# Recognition of a putative cysteine synthase by a helical minibinder

The target is a putative cysteine synthase from *Sinorhizobium fredii*, and the chain shown may be one domain of it. Its binding site combines an exposed hydrophobic helical face, loops containing proline and glycine, and a helix bearing acidic side chains. The binder is a helical protein of 116 residues.

Target sequence: MLHTTVTQLIGQTPVMSIDVPGRNATLVLKIEKNNPGGSMKDRMARSMVIAALQDGRLPPGGTIVESSSGNTGTGLALAALEFGLRFIAVVDHHAAPDKIRMMRALGAEIRYVEGDFREDEVAVVERQRLAAQLGAQLPGALFMNQSDNPANPEGYTGLVDELVAQLPDGIDAFVGCVGTGGSMTGISQRLKRNNPAVRTIAVEPAGSIVFGKPGHPYYQSGTGTPAGDEVGKVLDYGCIDEGVQVTDTQAFETARYIARRKGLLVGGSTGGAIYKALEFIGAGKLTGTVVTTVADGGEKYLGTIFDEEWMAKRRLLDPAIAAQLDGWLFGKARAA

Starting binder: SPEELFEQAYKYLLMGRFEEALKRLEEVVKENPDHPRALYNIALVHFWQGNTEKSIETFERAIEVDPSNVLYWAWLAFLLYRTGRPEEARKVLEEGLQRFPESERLKELLERLKKE

This is the structural model for those sequences.
């Protein structure tokens, strides 16, 4: 198909398999890093903007506003550029300079929240407050509000239709990261509509509060709900069979492992999802076709996850993780 | 029913499946050629697919059918300006402002055109 716009390049992403024959399972990776903005968030960003333009909440040439210094911001910047809108990204002092530069290269205006925050503190509440304020006060502006926007999870239903077409023998489980809950909800609801028996497992960082565990700081970006923030209203707990936590070490060492053993640079949240998928497969809790997403690429984390000094300084290195992964991938299943 | 077709089209729009959405919307227009909401959505889909001339034509039809919706005038002027037709955009804005003299969006677009 010859496309004429960049937003037409969103979706139709490939799948890649990792066979685990000793465990009667295949791990299938949906390669969402191949979206033009570099992440699966392109789907929800397009969906939220389309919904707002379609129902008239957002006028032609209007302004979209969102609290994001990551993949949602990039996706919204791309959509705004293509649909002739202005985009204001509300960020805090923790925003990575390269993520800011990417949004600026796509035409985003950057607004910083004011205030003194500790280096390990995230100003999520203040960013959301400022974004809502800007959406309400600026003429022709609208706060997208990804955490409470039904067009967020709806943007992922096409991902499932692609998976069904790519995997005609069926899908037995989905293991996905949960941040706002948009992708976890949209994917899980659609999968269960097609097959109510599908297992859906939500993965959050250790220290995230989505499933009721105590909050503490974590390094995984683009996933989880930190202490002091609210779980996204778009999250449908009813479509999730199990919620589990993954440590930063487990997530990041797995991302490093997949890069070295498979040549695929994945982001930290993907590392977490893969770790938990393989752990469940290794324990015999999942068999058959197990799907997860490569939500973004490892190229964004070359200065962190893939920097030995950065990892070592934060005590995140653990060579035992690679041995665990080897055991799950190449070991034989024990008799029940 | 036209309501069911709109709901199907909307779901396809959110997935970015514009061709499927357009088929549903065109079914509505086939049965009711003067349906302003369907014309509006068809025009948006053409814009989102990069078919800007078809989008402009469809917004012109939407205005013919329902000249009372300021949003159609705003979209038409915006698309004309964006495609290098500022004199036509200005004419649309001036006519629209005769009908909607308090429209801040039309005024704002007109001011943009004066600056070139």
């Amino acid at each position: 198909m010859l496309h004429t716009t960049v937003t037409q390049l969103i979706g139709q992403t490939p799948v890649m398999s990792i066979d685990v024959p000793g465990r009667n399972a295949t791990l299938v990776l949906k390669i969402e890093k191949n979206n033009p903005g570099g992440s699966m968030k392109d789907r929800m960003a397009r969906s939220m903007v389309i919904a707002a333009l379609q129902d008239g909440r957002l006028p032609p040439g209007g302004t979209i506003v969102e609290s994001s210094s990551g993949n949602t911001g990039t996706g919204l910047a791309l959509a705004a550029l293509e649909f002739g809108l202005r985009f204001i990204a509300v960020v805090d002092h923790h925003a990575a300079p390269d993520k800011i530069r990417m949004m600026r290269a796509l035409g985003a205006e950057i607004r910083y929240v004011e205030g003194d925050f500790r280096e390990d503190e995230v100003a999520v509440v203040e960013r959301q407050r400022l974004a809502a304020q800007l959406g309400a006060q600026l003429p022709g502006a609208l706060f997208m509000n990804q955490s409470d926007n039904p067009a967020n999870p709806e943007g992922y239903t096409g991902l499932v239709d692609e998976l069904v077409a790519q995997l005609p023998d069926g899908i037995d489980a989905f293991v996905g990261c949960v941040g706002t809950g948009g992708s976890m909800t949209g994917i899980s609801q659609r999968l269960k509509r097609n097959n109510p028996a599908v297992r859906t497992i939500a993965v959050e960082p250790a220290g995230s509060i989505v499933f009721g565990k105590p909050g503490h700081p974590y390094y995984q970006s683009g996933t989880g709900t930190p202490a002091g923030d609210e779980v996204g209203k778009v999250l449908d707990y009813g479509c999730i069979d199990e919620g589990v936590q993954v440590t930063d070490t487990q997530a990041f060492e797995t991302a490093r492992y997949i890069a070295r053993r498979k040549g695929l640079l994945v982001g930290g949240s993907t590392g977490g999802a893969i770790y938990k998928a393989l752990e469940f497969i290794g324990a015999g809790k999942l068999t058959g076709t197990v799907v997860t997403t490569v939500a973004d690429g490892g190229e964004k984390y070359l200065g962190t996850i893939f920097d030995e000094e950065w990892m070592a300084k934060r005590r995140l290195l653990d060579p035992a993780i690679a041995a665990q992964l080897d055991g799950w991938l190449f070991g034989k299943a024990r008799a029940a | 029913s036209p309501e069911e077709l709109f709901e199907q089209a909307y779901k396809y729009l959110l997935m970015g499946r514009f061709e499927e959405a357009l088929k549903r919307l065109e079914e509505v227009v086939k049965e009711n050629p003067d349906h302003p909401r369907a014309l509006y959505n068809i025009a948006l889909v053409h814009f989102w697919q990069g078919n800007t001339e078809k989008s402009i034509e469809t917004f012109e039809r939407a205005i013919e059918v329902d000249p009372s919706n300021v949003l159609y005038w705003a979209w038409l002027a915006f698309l004309l300006y964006r495609t290098g037709r500022p004199e036509e955009a200005r004419k649309v804005l001036e006519e629209g402002l005769q009908r909607f003299p308090e429209s801040e969006r039309l005024k704002e677009l007109l001011e943009r055109l004066k600056k070139e």

All structures and shifts in binding described here are computed predictions rather than laboratory observations.

At the start, binder L14, F18 and W48 gather around target I50, while binder Y10, Y40 and N41 surround target Q54. On one flank, binder M15 lies against target T157 and G158, and binder R17 forms a salt bridge with target D161. On the other, binder A74, W75 and F78 cover target P60. Each mutant is made from the running best, initially this starting design, and compared with it.

## Helices 1, 2 and 5 of the binder

The first mutant combines E7R in helix 1 with V28A in helix 2. Neither original residue makes steady contact with the target. In this variant, predicted recognition of the target is intact. The replacements make no steady contact either, which probably explains why a reversed charge and a smaller side chain matter so little. Neither change is kept.

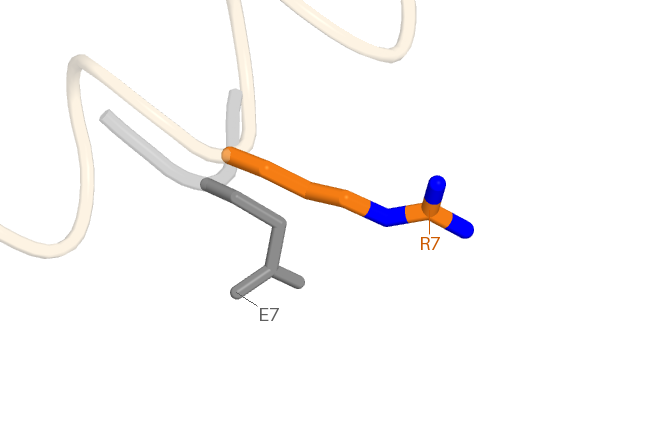
The E7R site, with the old side chain in gray and the new in orange; target residues are blue in close-ups, but none is near enough to appear here. These views use one predicted model apiece and draw its polar contacts as dashes; the discussion ignores those that don't recur across predictions.

E7R is next paired with A74G in helix 5, where the alanine methyl group rests on target P60. This variant is predicted to be a slightly weaker binder than the running best. G74 only grazes the proline, although binder K11 gains a salt bridge to target E154. Glycine removes a nonpolar contact and tends to destabilize helices, and either effect could account for the decline. The starting design stays.

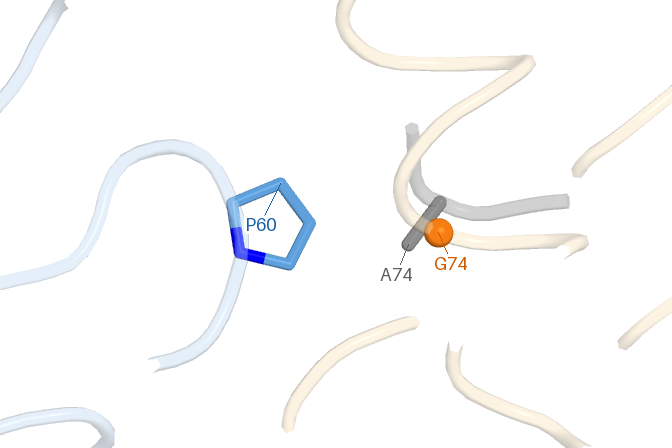
The A74G change beside target P60.

Another mutant joins E7R to K11Q, changing two helix 1 residues that have no steady partner on the target. The result is likely a slightly better binder than the running best. Neither R7 nor Q11 acquires a lasting contact, so the contacts do not explain the gain. Both changes are carried forward.

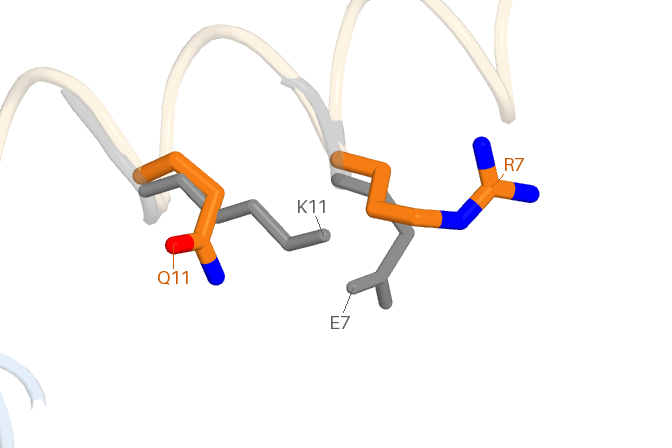
The K11Q and E7R changes, with no target residue near enough to be drawn.

## Around target Q54 and E154

F6W and Q11K also alter helix 1 residues that do not steadily engage the target. The model suggests that the pair hinders recognition. W6 brushes target Q54, K11 finds no partner, and binder N41 loses both its hydrogen bond and its packing with Q54. The larger indole may disturb the arrangement around this glutamine, though its effect is not isolated. The pair is dropped.

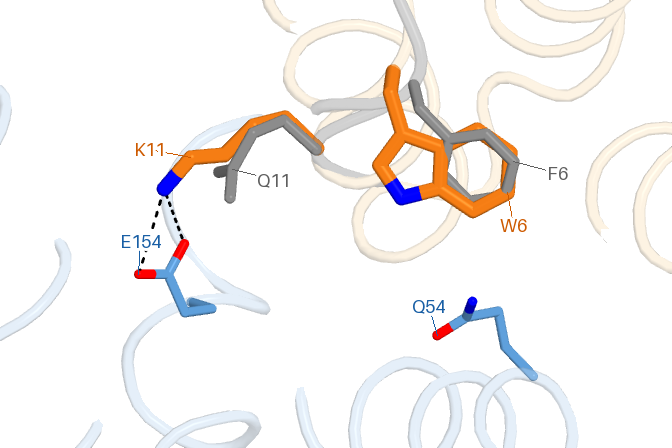
The Q11K and F6W changes with target Q54 and E154.

Q11K is then combined with M15L. Binder M15, in helix 1, lies across target T157 and G158, and its backbone hydrogen-bonds to target R46. Predicted affinity is slightly lower than that of the running best, which is retained. L15 keeps the backbone bond and the G158 contact but exchanges T157 for target G155, while K11 meets target E154 in a salt bridge. Branched leucine may follow this surface less well than flexible methionine.

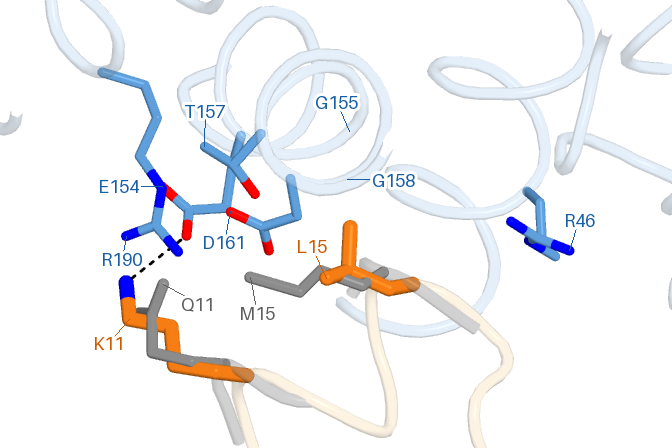
The M15L and Q11K changes among target R46, E154, G155, T157, G158, D161 and R190.

The next mutant carries Q11K, R61E in helix 4 and R90E in helix 6, all at positions without steady target contacts. With these changes, the binder is expected to bind about as tightly, and none is adopted. K11 again pairs with target E154, while the new glutamates remain unengaged. Binder R112 gains hydrogen bonds to the backbone of target P60 and G61, and binder R105 leaves target P59. The salt bridge has yet to accompany a gain, perhaps because water competes well for exposed charges.

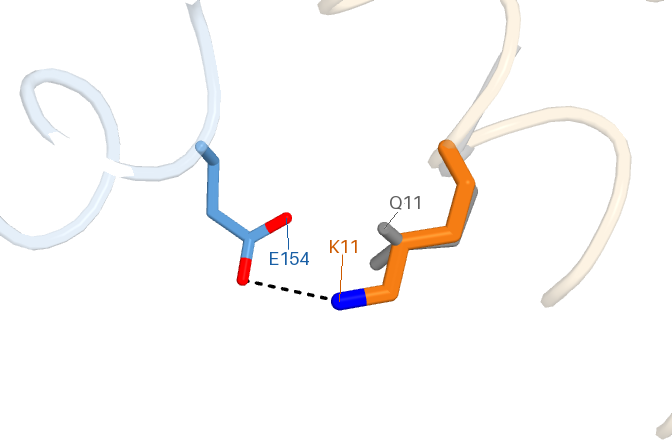
The Q11K change beside target E154.

Q11K is also tried with R37Y in helix 3, where the arginine likewise has no steady target partner. In this variant, predicted recognition is poorer. K11 is unengaged, Y37 hydrogen-bonds to target Q54, and binder R112 bonds to the backbone of target G61. However, binder Y40 and N41 both lose their packing against Q54. As with the F6W mutant, a new aromatic neighbor for Q54 seems to cost more than it supplies. The running best is unchanged.

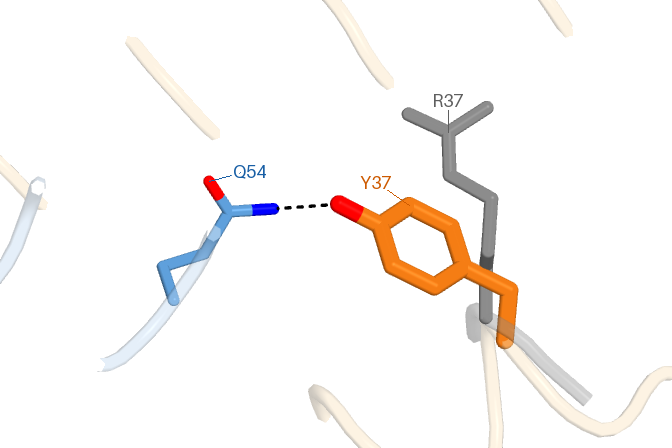
The R37Y change beside target Q54.

## The two flanks: target P60 and D161

A74L and F78W enlarge two residues of helix 5. Both originals touch target P60, and F78 also covers target G61 and G84. This variant is predicted to be a stronger binder than the running best and takes its place. L74 and W78 keep the same partners, probably covering them more fully, since proline offers a nonpolar ring and glycines allow a close approach. Elsewhere, binder L44 settles against target Q54, and binder Y40 and R105 gain hydrogen bonds to the backbones of target Q54 and G56, respectively.

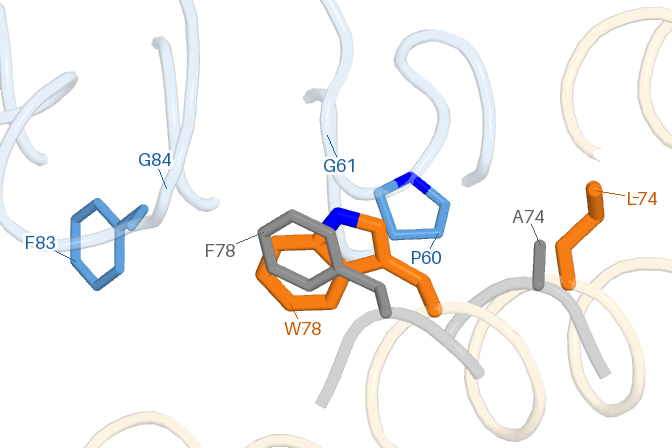
The F78W and A74L changes with target P60, G61, F83 and G84.

On the opposite flank, Q11R, L13M and M15R are made together. Binder Q11 has no steady contact, L13 skims target I50 and Q54, and M15 meets target R46, T157 and G158. The mutant is likely on par with the running best and is not kept. R15 retains the R46 and G158 contacts, hydrogen-bonds to T157 and forms a salt bridge with target D161, but binder R17 loses its own bridge to that aspartate. M13 behaves much like the leucine, while R11 and R15 approach target R193 and R190, respectively. Exchanging one salt bridge for another near like charges plausibly yields no net benefit.

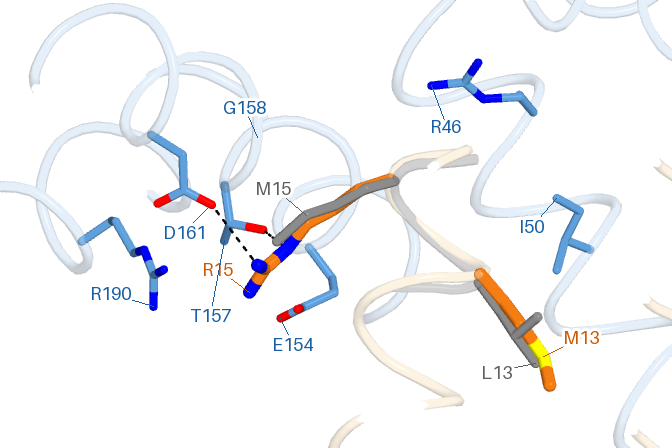
The M15R and L13M changes among target R46, I50, E154, T157, G158, D161 and R190.

Q11K and W78F restore two starting residues, replacing the unengaged glutamine and the tryptophan that covers target P60, G61 and G84. The model suggests that this has little effect on recognition. F78 reaches the same partners, and K11 lies near target R193. The smaller ring appears sufficient, which points to L74 as the likelier source of the earlier gain, although Q11K clouds the comparison. The running best keeps Q11 and W78.

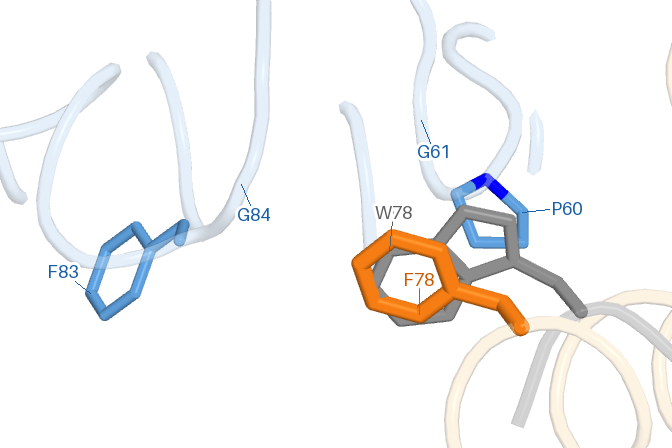
The W78F change with target P60, G61, F83 and G84.

## Binder helix 3 and its surroundings

F47M alone replaces a helix 3 ring that, in the running best, makes only glancing contact with target F83. Computed affinity is similar, and F47 stays. M47 has no steady contact, and a few others lapse, including those of binder Y40 with the target L53 backbone and binder W78 with target G84. The ring at position 47 therefore seems to contribute little.

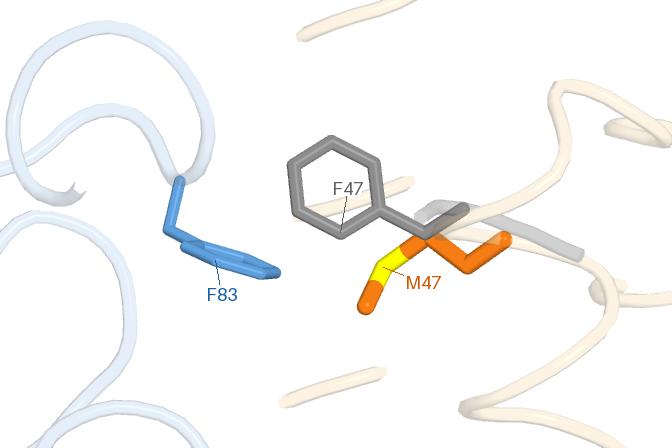
The F47M change beside target F83.

M15R returns with H46Y in helix 3 and Y81H in helix 5. Of the original residues, only M15 steadily touches the target, at R46, T157 and G158. With these changes, the binder is expected to bind about as tightly, so they are set aside. Y46 and H81 remain unengaged. R15 again pairs with target D161 in place of binder R17 and sits near target R190, supporting the idea of an even exchange.

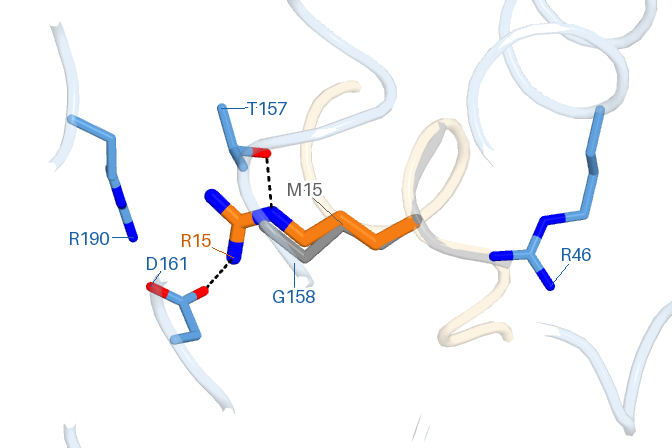
The M15R change among target R46, T157, G158, D161 and R190.

R7E, W48F and L109Y span helices 1, 3 and 7. Binder W48 lies on target I50, L53 and F83, whereas R7 and L109 have no steady partners. In this variant, predicted recognition is better, and all three changes are carried forward. F48 covers the same hydrophobic patch, and E7 is unengaged. Y109 rests against target P60 and hydrogen-bonds to its backbone, although binder L71 loses contact with target G56 and binder R105 loses bonds to the backbone of target G56 and R57. Tyrosine's combination of ring and hydroxyl is a plausible explanation, but a better fit of F48 or the charge reversal could also contribute.

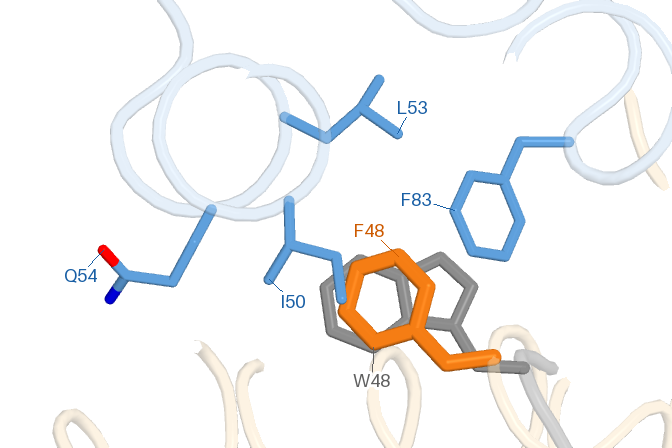
The W48F change with target I50, L53, Q54 and F83.

Y40N shortens a helix 3 residue that hydrogen-bonds to the backbone of target L53 and Q54. In predicted binding, this variant is about level with the running best, and Y40 is retained. N40 keeps only the Q54 bond. Binder L13 closes on target I50 and Q54, and binder N41 on Q54, while binder L14 withdraws from target S47 and I50 and binder Q49 loses its bond to target T4. These shifts may roughly cancel.

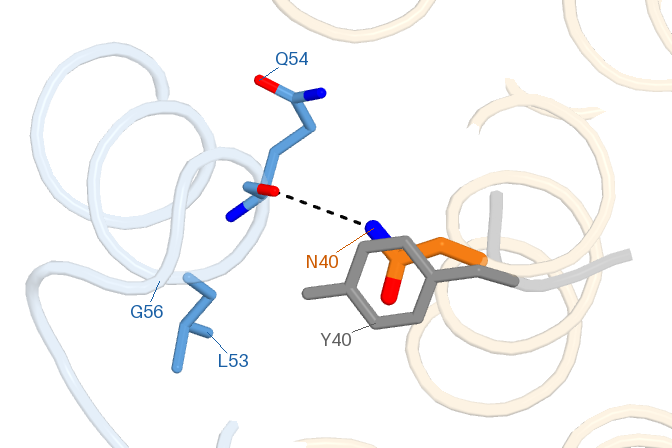
The Y40N change with target L53, Q54 and G56.

## The assembled interface

The best design overall is the one produced by R7E, W48F and L109Y. Position 7 has returned to glutamate, so it differs from the start by K11Q, W48F, A74L, F78W and L109Y. It is predicted to be a far better binder than the starting design, and its interface is modelled with confidence.

Final binder: SPEELFEQAYQYLLMGRFEEALKRLEEVVKENPDHPRALYNIALVHFFQGNTEKSIETFERAIEVDPSNVLYWLWLAWLLYRTGRPEEARKVLEEGLQRFPESERLKEYLERLKKE

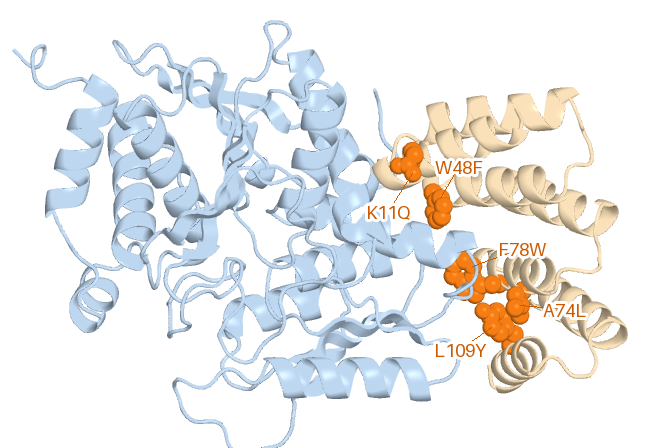
The whole final complex, with the target in pale blue, the binder in pale orange and the side chains that differ from the start as orange spheres.

The predictions favor a nonpolar center, with binder L14, F18 and F48 around target I50, and F48 and W75 on target L53. They also favor generous coverage of the target's P60 loop by the binder: leucine at 74, tryptophan at 75, either phenylalanine or tryptophan at 78, and a tyrosine at 109 that can reach the backbone. Around target Q54, the favored binder has Y10 and L44 for packing, with hydrogen-bonding side chains at 40 and 41; tyrosine and asparagine both serve at 40. On the acidic flank, binder M15 works alongside R17, which pairs with target D161, and the similarly flexible arginine is tolerated at 15.

The changes to avoid, each seen only in combination, are glycine at binder position 74, leucine at 15, and tryptophan at 6 or tyrosine at 37, which appear to unsettle the contacts with target Q54. Added salt bridges at the rim bring no evident predicted gain. The predictions instead favor fuller packing around target P60, with the network around target Q54 preserved.